# Mutating a nanobody against a YdhG-like domain-containing protein

The target, a bacterial YdhG-like domain-containing protein: MPTPKPADVDAYLAAQPPEVRAALVKVRAAMRRALPTSVEAIKYGMPAYLVDGRAVASFAGWKDHYALYIVSSTLFEAITKDLEGREASKGIIRFKLDEPVPESVVVRLSEWNAVAGGIASDVPKKSTKPKAAASPTPKRNTRRRAP

The starting nanobody, numbered sequentially along its chain: QVQLVESGGGSVQAGGSLRLSCAASGNISSIKMFGWFRQAPGKEREGVAALLPVMGITYYADSVKGRFTVSLDNAKNTVYLQMNSLKPEDTALYYCAATKELNLNFLDDPSLVDYWGQGTQVTVSA

The predicted pose of the binder on its target:
Amino acid sequence: MPTPKPADVDAYLAAQPPEVRAALVKVRAAMRRALPTSVEAIKYGMPAYLVDGRAVASFAGWKDHYALYIVSSTLFEAITKDLEGREASKGIIRFKLDEPVPESVVVRLSEWNAVAGGIASDVPKKSTKPKAAASPTPKRNTRRRAP
Amino acid sequence: QVQLVESGGGSVQAGGSLRLSCAASGNISSIKMFGWFRQAPGKEREGVAALLPVMGITYYADSVKGRFTVSLDNAKNTVYLQMNSLKPEDTALYYCAATKELNLNFLDDPSLVDYWGQGTQVTVSA
Repeated sequence: MPTPKPADVDAYLAAQPPEVRAALVKVRAAMRRALPTSVEAIKYGMPAYLVDGRAVASFAGWKDHYALYIVSSTLFEAITKDLEGREASKGIIRFKLDEPVPESVVVRLSEWNAVAGGIASDVPKKSTKPKAAASPTPKRNTRRRAP
Repeated sequence: QVQLVESGGGSVQAGGSLRLSCAASGNISSIKMFGWFRQAPGKEREGVAALLPVMGITYYADSVKGRFTVSLDNAKNTVYLQMNSLKPEDTALYYCAATKELNLNFLDDPSLVDYWGQGTQVTVSA
């Protein structure tokens, strides 16, 4: 897979064979929709989505499939539970090139980003929670938090 | 548990080569990423190279790209770092590292490392 390392995701996509590129354009759109405040970058030669400087997910195209790489094991388990019956190894979920990213995956990424990877729930730098007053939106609250 | 034991360090003149080895033992099947870090005197430990065995992906810090190669011998459970065209600034204590979780931030955050080796010294003289 090699190598050369693409400078950005546009370059990564441009280097793909046409059928793979067409699929990955749609995957990119789904990832951006799920993680709208993330920074798009290349990590380990693959498109990745960073929140607060940390990668939370990435994707790559292969000859006959694409894959999503999910950093959080908790999020991975929730996603694979929604996708029962699909081949997935730890952290890696494979899809056929003509299969869109399932809406359930987009939802799980969005919910995870709002709560766990998020914006106000865990502020490592100079946190000033008191300024925001009572958190107007609970940092939780979706299927991810339902036990 | 996993244990990592480095070897192959030593002294070499600038322009030379060394190959570091990291023998992994224990519950190796739990490891998702291997890497090499280094710490020069007075500096923080920094990531040098990573290998993601399942995806077949390698990554290198810009300072070593094109000169260093990381690889894995699955039969021997041994990770290698081939270091070519060595420079005095490569002088450091080199650590083998491994993590049980797939984490794309592995080389950027040493706190994400689950297992460290003891380190092997590489000294490059001018």

All structures here were computed rather than measured, so read every effect on binding as a prediction.

## Round 1: L102I and D108S

With L102I and D108S in CDR3, recognition of the target was predicted to deteriorate. One mutation moved a side-chain branch closer to the backbone, and the other removed a negative charge. Neither the starting nanobody nor this variant had a reliable placement on the target, so contacts could not explain the difference.

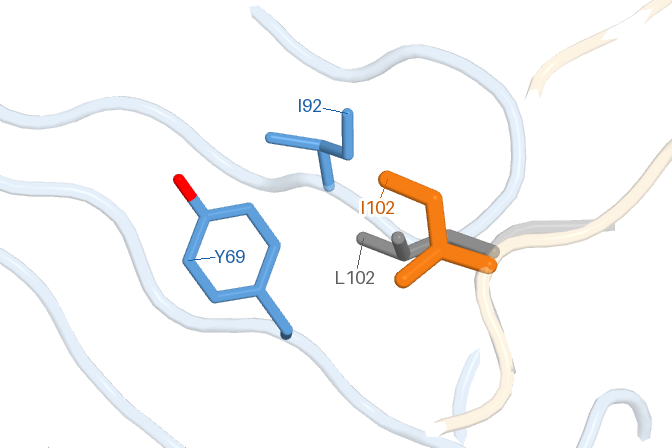
L102I near target Y69 and I92, with the old binder overlaid on the new pose; in close-ups, old side chains are gray, new ones orange and target residues blue. Each close-up shows one of several predicted models, with close polar atoms joined by dashes; the text counts only contacts that most of the models share.

## Round 2: L104V and F106Y

The binder with L104V and F106Y was a weaker predicted hit than the running best, still the starting sequence. These CDR3 mutations shortened a leucine and added a hydroxyl to an aromatic ring. How the nanobody sat on the target remained uncertain.

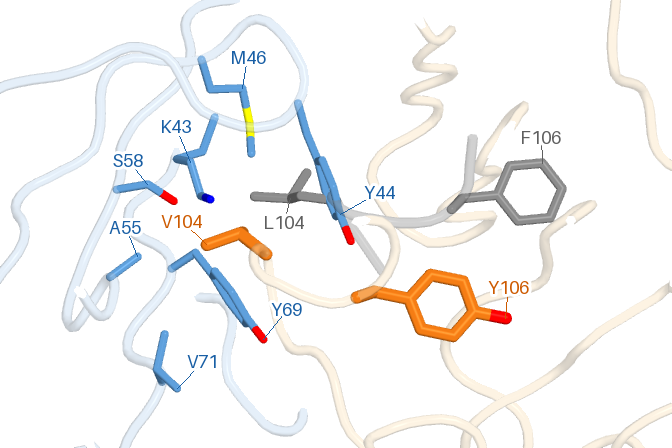
L104V and F106Y, with target residues including K43, Y44, A55 and V71.

## Round 3: I57N and N105R

The verdict on I57N and N105R was reduced predicted binding. A hydrophobic CDR2 residue became polar and CDR3 gained a positive charge, but no dependable binding geometry emerged to show why that hurt.

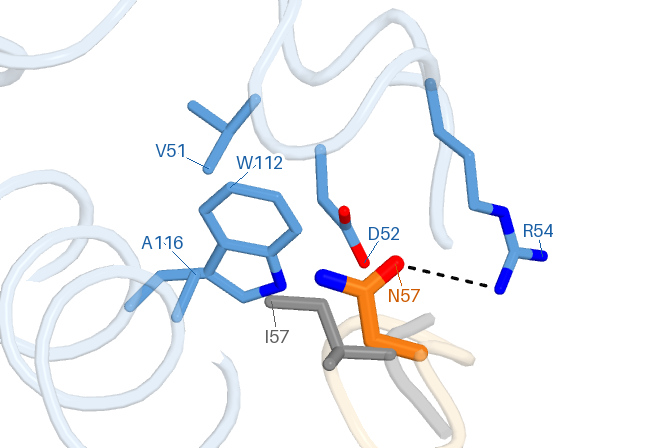
I57N with target V51, D52, R54, W112 and A116, the old binder overlaid on the new pose.

## Round 4: I57T and D108N

Carrying I57T and D108N, the nanobody underperformed the running best in modeled binding. Threonine made CDR2 more polar, while asparagine neutralized a CDR3 acid. With no trustworthy pose to interpret, the cause was unclear, and the starting sequence stayed in place.

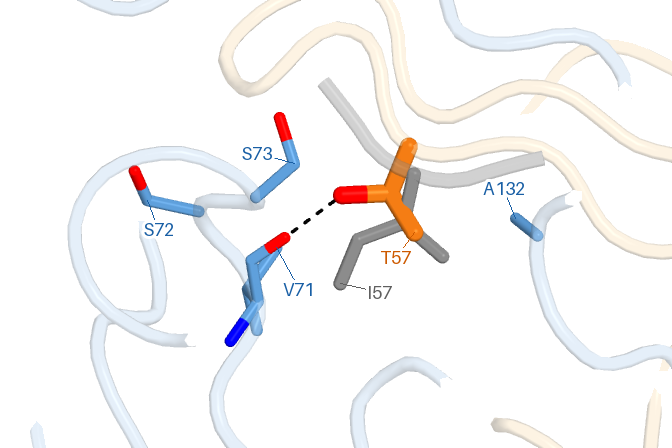
I57T with target V71, S72, S73 and A132, the old binder overlaid on the new pose.

## Round 5: K32F and M55I

Bottom line on K32F and M55I: improved predicted binding. The nanobody now settled into a credible pose. In CDR1, F32 lay against target K90 and I92, while in CDR2, I55 nestled against target W62, Y69 and I92.

That patch is largely aromatic and aliphatic, and even lysine offers a greasy stem. Replacing a charge with a ring, and a flexible methionine with a stiffer isoleucine, plausibly suited it, though their separate contributions were unknown. Both mutations were carried forward.

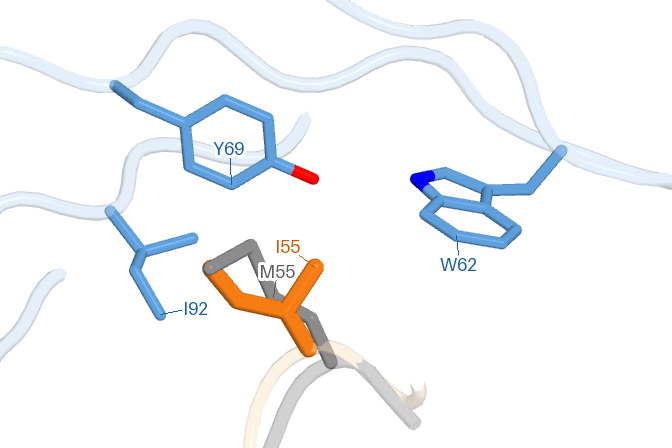
M55I with target W62, Y69 and I92, the old binder overlaid on the new pose.

## Round 6: F32Y and I57H

Once F32Y and I57H were made, recognition of the target was expected to worsen. Y32 kept the phenylalanine's contacts with target K90 and I92. In CDR2, however, I57 had rested on target M46 and W62, and H57 exchanged both for a hydrogen bond to the backbone of target Y44.

The pose shifted, bringing binder N105 against target A55 but separating binder D109 and L112 from target K126 and P124. One polar bond may have been poor compensation for the lost hydrophobic contact. The pair was dropped.

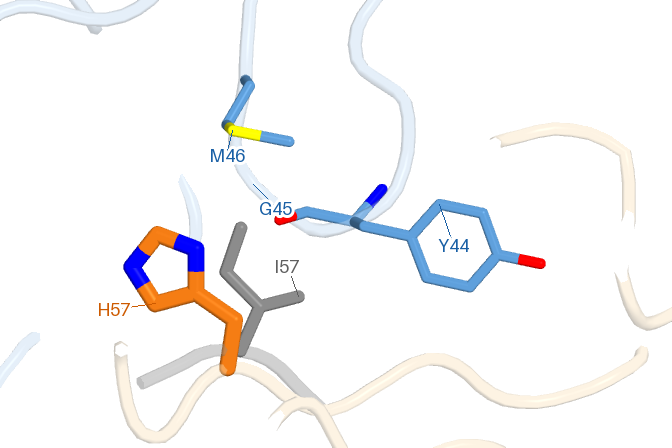
I57H with target Y44, G45 and M46, the old binder overlaid on the new pose.

## Round 7: L104V and F106L

The L104V and F106L variant came out as a weaker predicted hit than the running best. In CDR3, L104 had touched target Y44, A55 and V71, while the backbone of F106 had hydrogen-bonded to target Y44. The variant had no convincing pose. Valine may have been too short to span leucine's partners, but F106L could also have contributed.

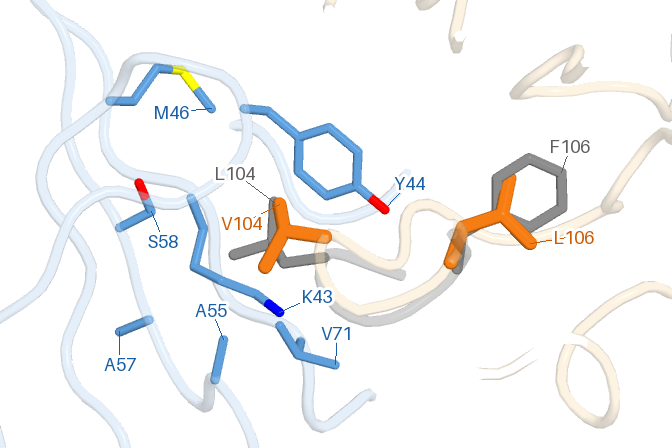
L104V and F106L with target residues including Y44, A55 and V71, the variant overlaid on the earlier design's pose.

## Round 8: N105D and F106V

For N105D and F106V, the verdict was greatly improved predicted binding. In CDR3, N105 had leaned on target R54 and hydrogen-bonded to the backbone of target A55. D105 kept both interactions and added a salt bridge to target K43. V106 preserved the backbone hydrogen bond to target Y44, which evidently did not require an aromatic ring.

As the pose adjusted, binder L102 picked up target I70 and V71, binder L104 traded target V71 for K43, and binder D109 left target K126. An acid beside two basic residues was an appealing explanation for the gain, although the smaller residue at 106 may have helped too. This became the running best.

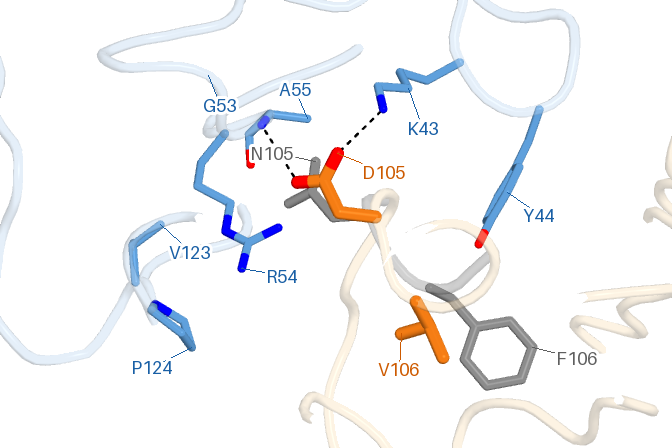
N105D and F106V, with target residues including K43, Y44, R54 and A55.

## Round 9: L52M and L104R

With L52M and L104R, the nanobody fell far below the running best in computed binding. Both leucines had pressed on target Y44, L52 from CDR2 and L104 from CDR3, with L104 also reaching target K43 and A55. The variant could no longer be placed reliably. Arginine may have been repelled by nearby target K43 and R54, though the methionine's effect was not tested separately.

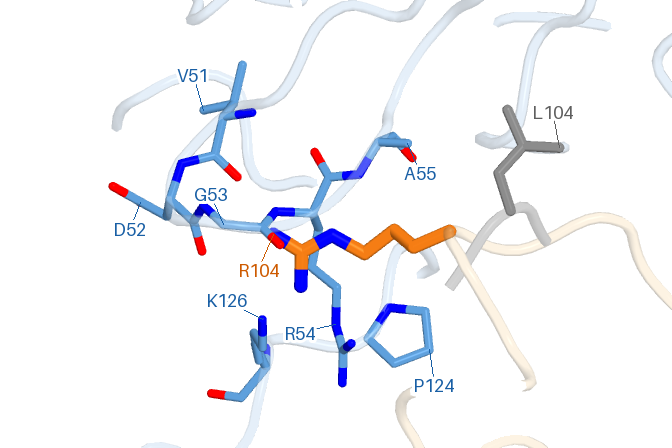
L104R with target residues including D52, R54 and A55, the variant overlaid on the earlier design's pose.

## Round 10: I55M and L102F

The upshot of I55M and L102F was much poorer predicted binding. Binder I55 had contacted target W62 and Y69; the restored methionine kept Y69 but swapped W62 for M46 and I92. In CDR3, L102 had fitted against target Y69, I70, V71 and G91, and F102 lost G91.

The shifted pose gave binder D105 a salt bridge to target R54 and binder D109 a hydrogen bond to the backbone of target S127. Those additions did not rescue it, suggesting that the shape of the hydrophobic side chains mattered more.

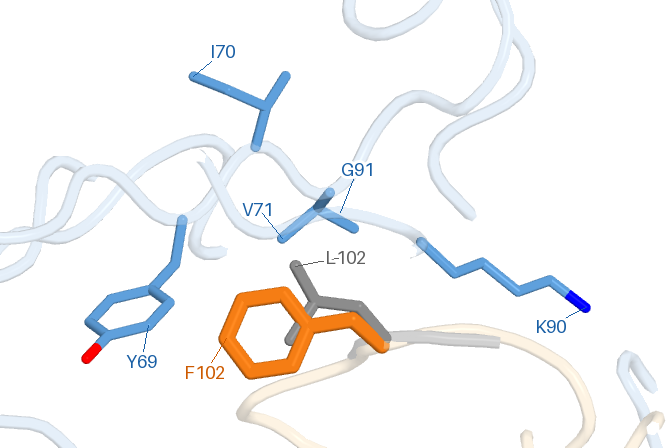
L102F with target Y69, I70, V71, K90 and G91.

## Round 11: I57L and D105N

When I57L and D105N were introduced, predicted recognition deteriorated sharply. Binder L57 held on to target M46 but lost W62. Binder N105 retained its contact with target R54 and its hydrogen bond to the backbone of A55, and it also rested against A55, but the salt bridge to K43 was gone.

The pose moved, and binder L52, Y59 and L102 lost contact with target Y44, K5 and I70, respectively. The result supported a role for the charge at 105, without separating it from the change at 57.

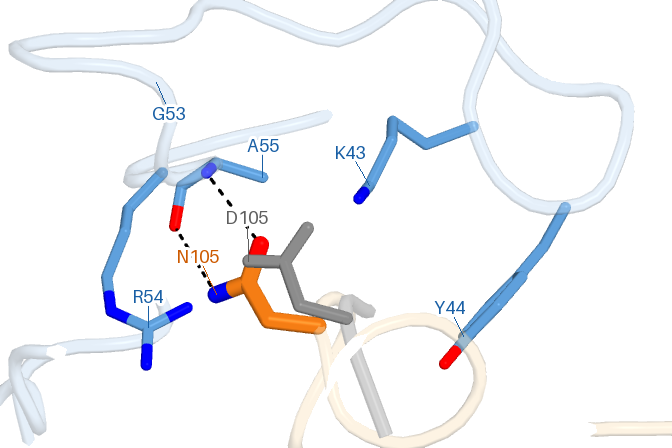
D105N with target K43, Y44, G53, R54 and A55.

## Round 12: S30Q and L112Y

The binder bearing S30Q and L112Y was modeled as a weaker hit than the running best. In CDR1, S30 had only grazed target K90, and Q30 found no consistent partner. In CDR3, Y112 kept leucine's contact with target P124 and added both packing and a hydrogen bond with target R54. The pose shifted, but these seemingly favorable contacts did not explain the decline.

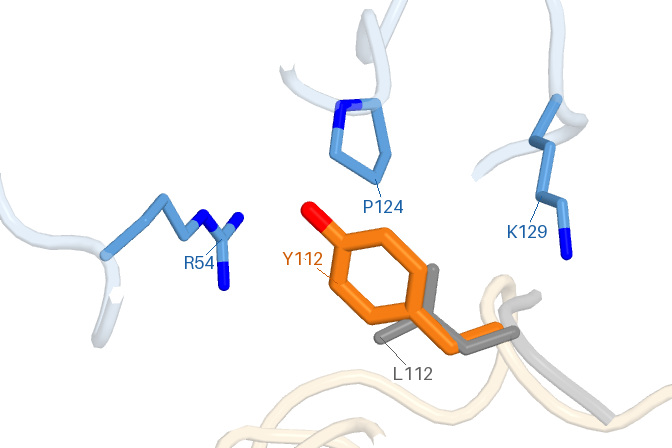
L112Y with target R54, P124 and K129.

## Round 13: I57V and L102Y

The computed verdict on I57V and L102Y was greatly reduced binding. The shorter binder V57 touched target W62 but no longer M46. Binder Y102 gained a hydrogen bond to target S58 and kept Y69 and V71, while giving up I70 and G91.

In the altered pose, binder L52 also left target Y44, and binder D105 stopped packing against target R54. As with phenylalanine, a flat ring at 102 may have fitted less well than leucine, although again a second mutation was involved.

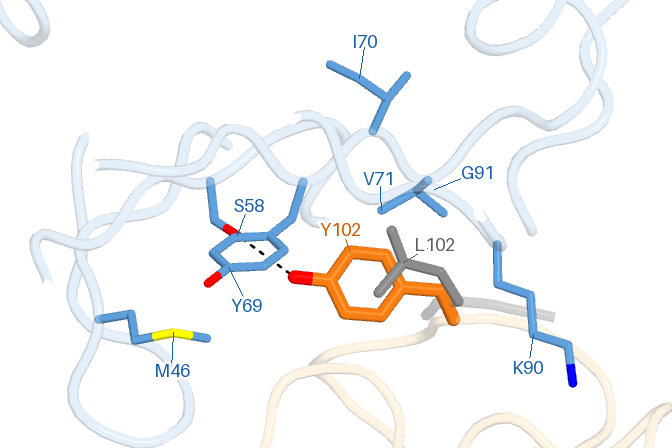
L102Y with target residues including S58, Y69, I70, V71 and G91.

## Round 14: L52E and L104I

The variant carrying L52E and L104I badly underperformed the running best in predicted binding. With these two leucines replaced, their contacts around target Y44 gave way to an uncertain pose. Glutamate put a charge where a nonpolar side chain had met the ring, and isoleucine moved the branch point at 104. Either could have spoiled the fit.

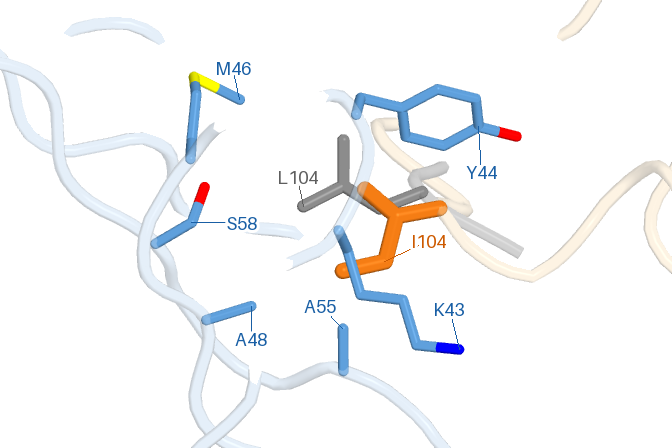
L104I with target K43, Y44, M46, A48, A55 and S58.

## Round 15: V54I and V106E

Bottom line on V54I and V106E: better predicted binding. In CDR2, V54 had touched only target I92, whereas the longer I54 also reached K90. Binder V106 had bonded to target Y44 through its backbone; E106 both hydrogen-bonded to that tyrosine and packed against it.

The pose shifted so that binder A50 met target Y44 and binder L104 regained target V71, while binder L107 lost a backbone hydrogen bond to Y44. Extra hydrophobic reach and another acid near a basic patch were both plausible benefits. The two mutations were kept.

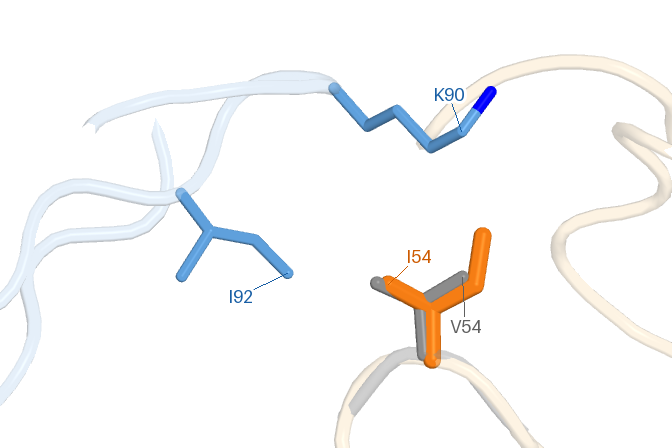
V54I with target K90 and I92.

## The resulting nanobody

The round 15 design was the best overall, with a confidently modeled interface and far better predicted binding than the start. It carried K32F, V54I, M55I, N105D and F106E.

Its sequence: QVQLVESGGGSVQAGGSLRLSCAASGNISSIFMFGWFRQAPGKEREGVAALLPIIGITYYADSVKGRFTVSLDNAKNTVYLQMNSLKPEDTALYYCAATKELNLDELDDPSLVDYWGQGTQVTVSA

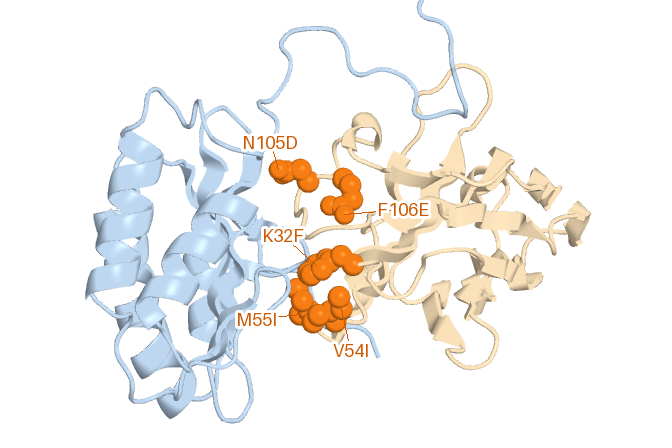
The whole final complex, with the target pale blue, the binder pale orange and side chains that differ from the start as orange spheres.

## What this target wants from a binder

The predictions favor well-fitted hydrophobic side chains over target M46, W62, Y69, V71 and I92. On the binder, that means phenylalanine at 32, isoleucines at 54, 55 and 57, and leucine at 102. They also favor surrounding target Y44, here with binder A50, L52, Y59, L104, E106 and L107.

Acids suit the neighboring basic residues. In the final model, binder D105 and D108 formed salt bridges with target K43, and binder D109 with target R54, against which binder L112 also packed. Framework D62 paired with target K5, which also hydrogen-bonded to binder Y59.

The predictions argue against aromatic rings at binder position 102, neutralizing D105, and replacing L52, I57 or L104, even conservatively. Because mutations came in pairs, these are trends rather than isolated effects. Above all, the models discourage giving up close hydrophobic contact for an extra hydrogen bond.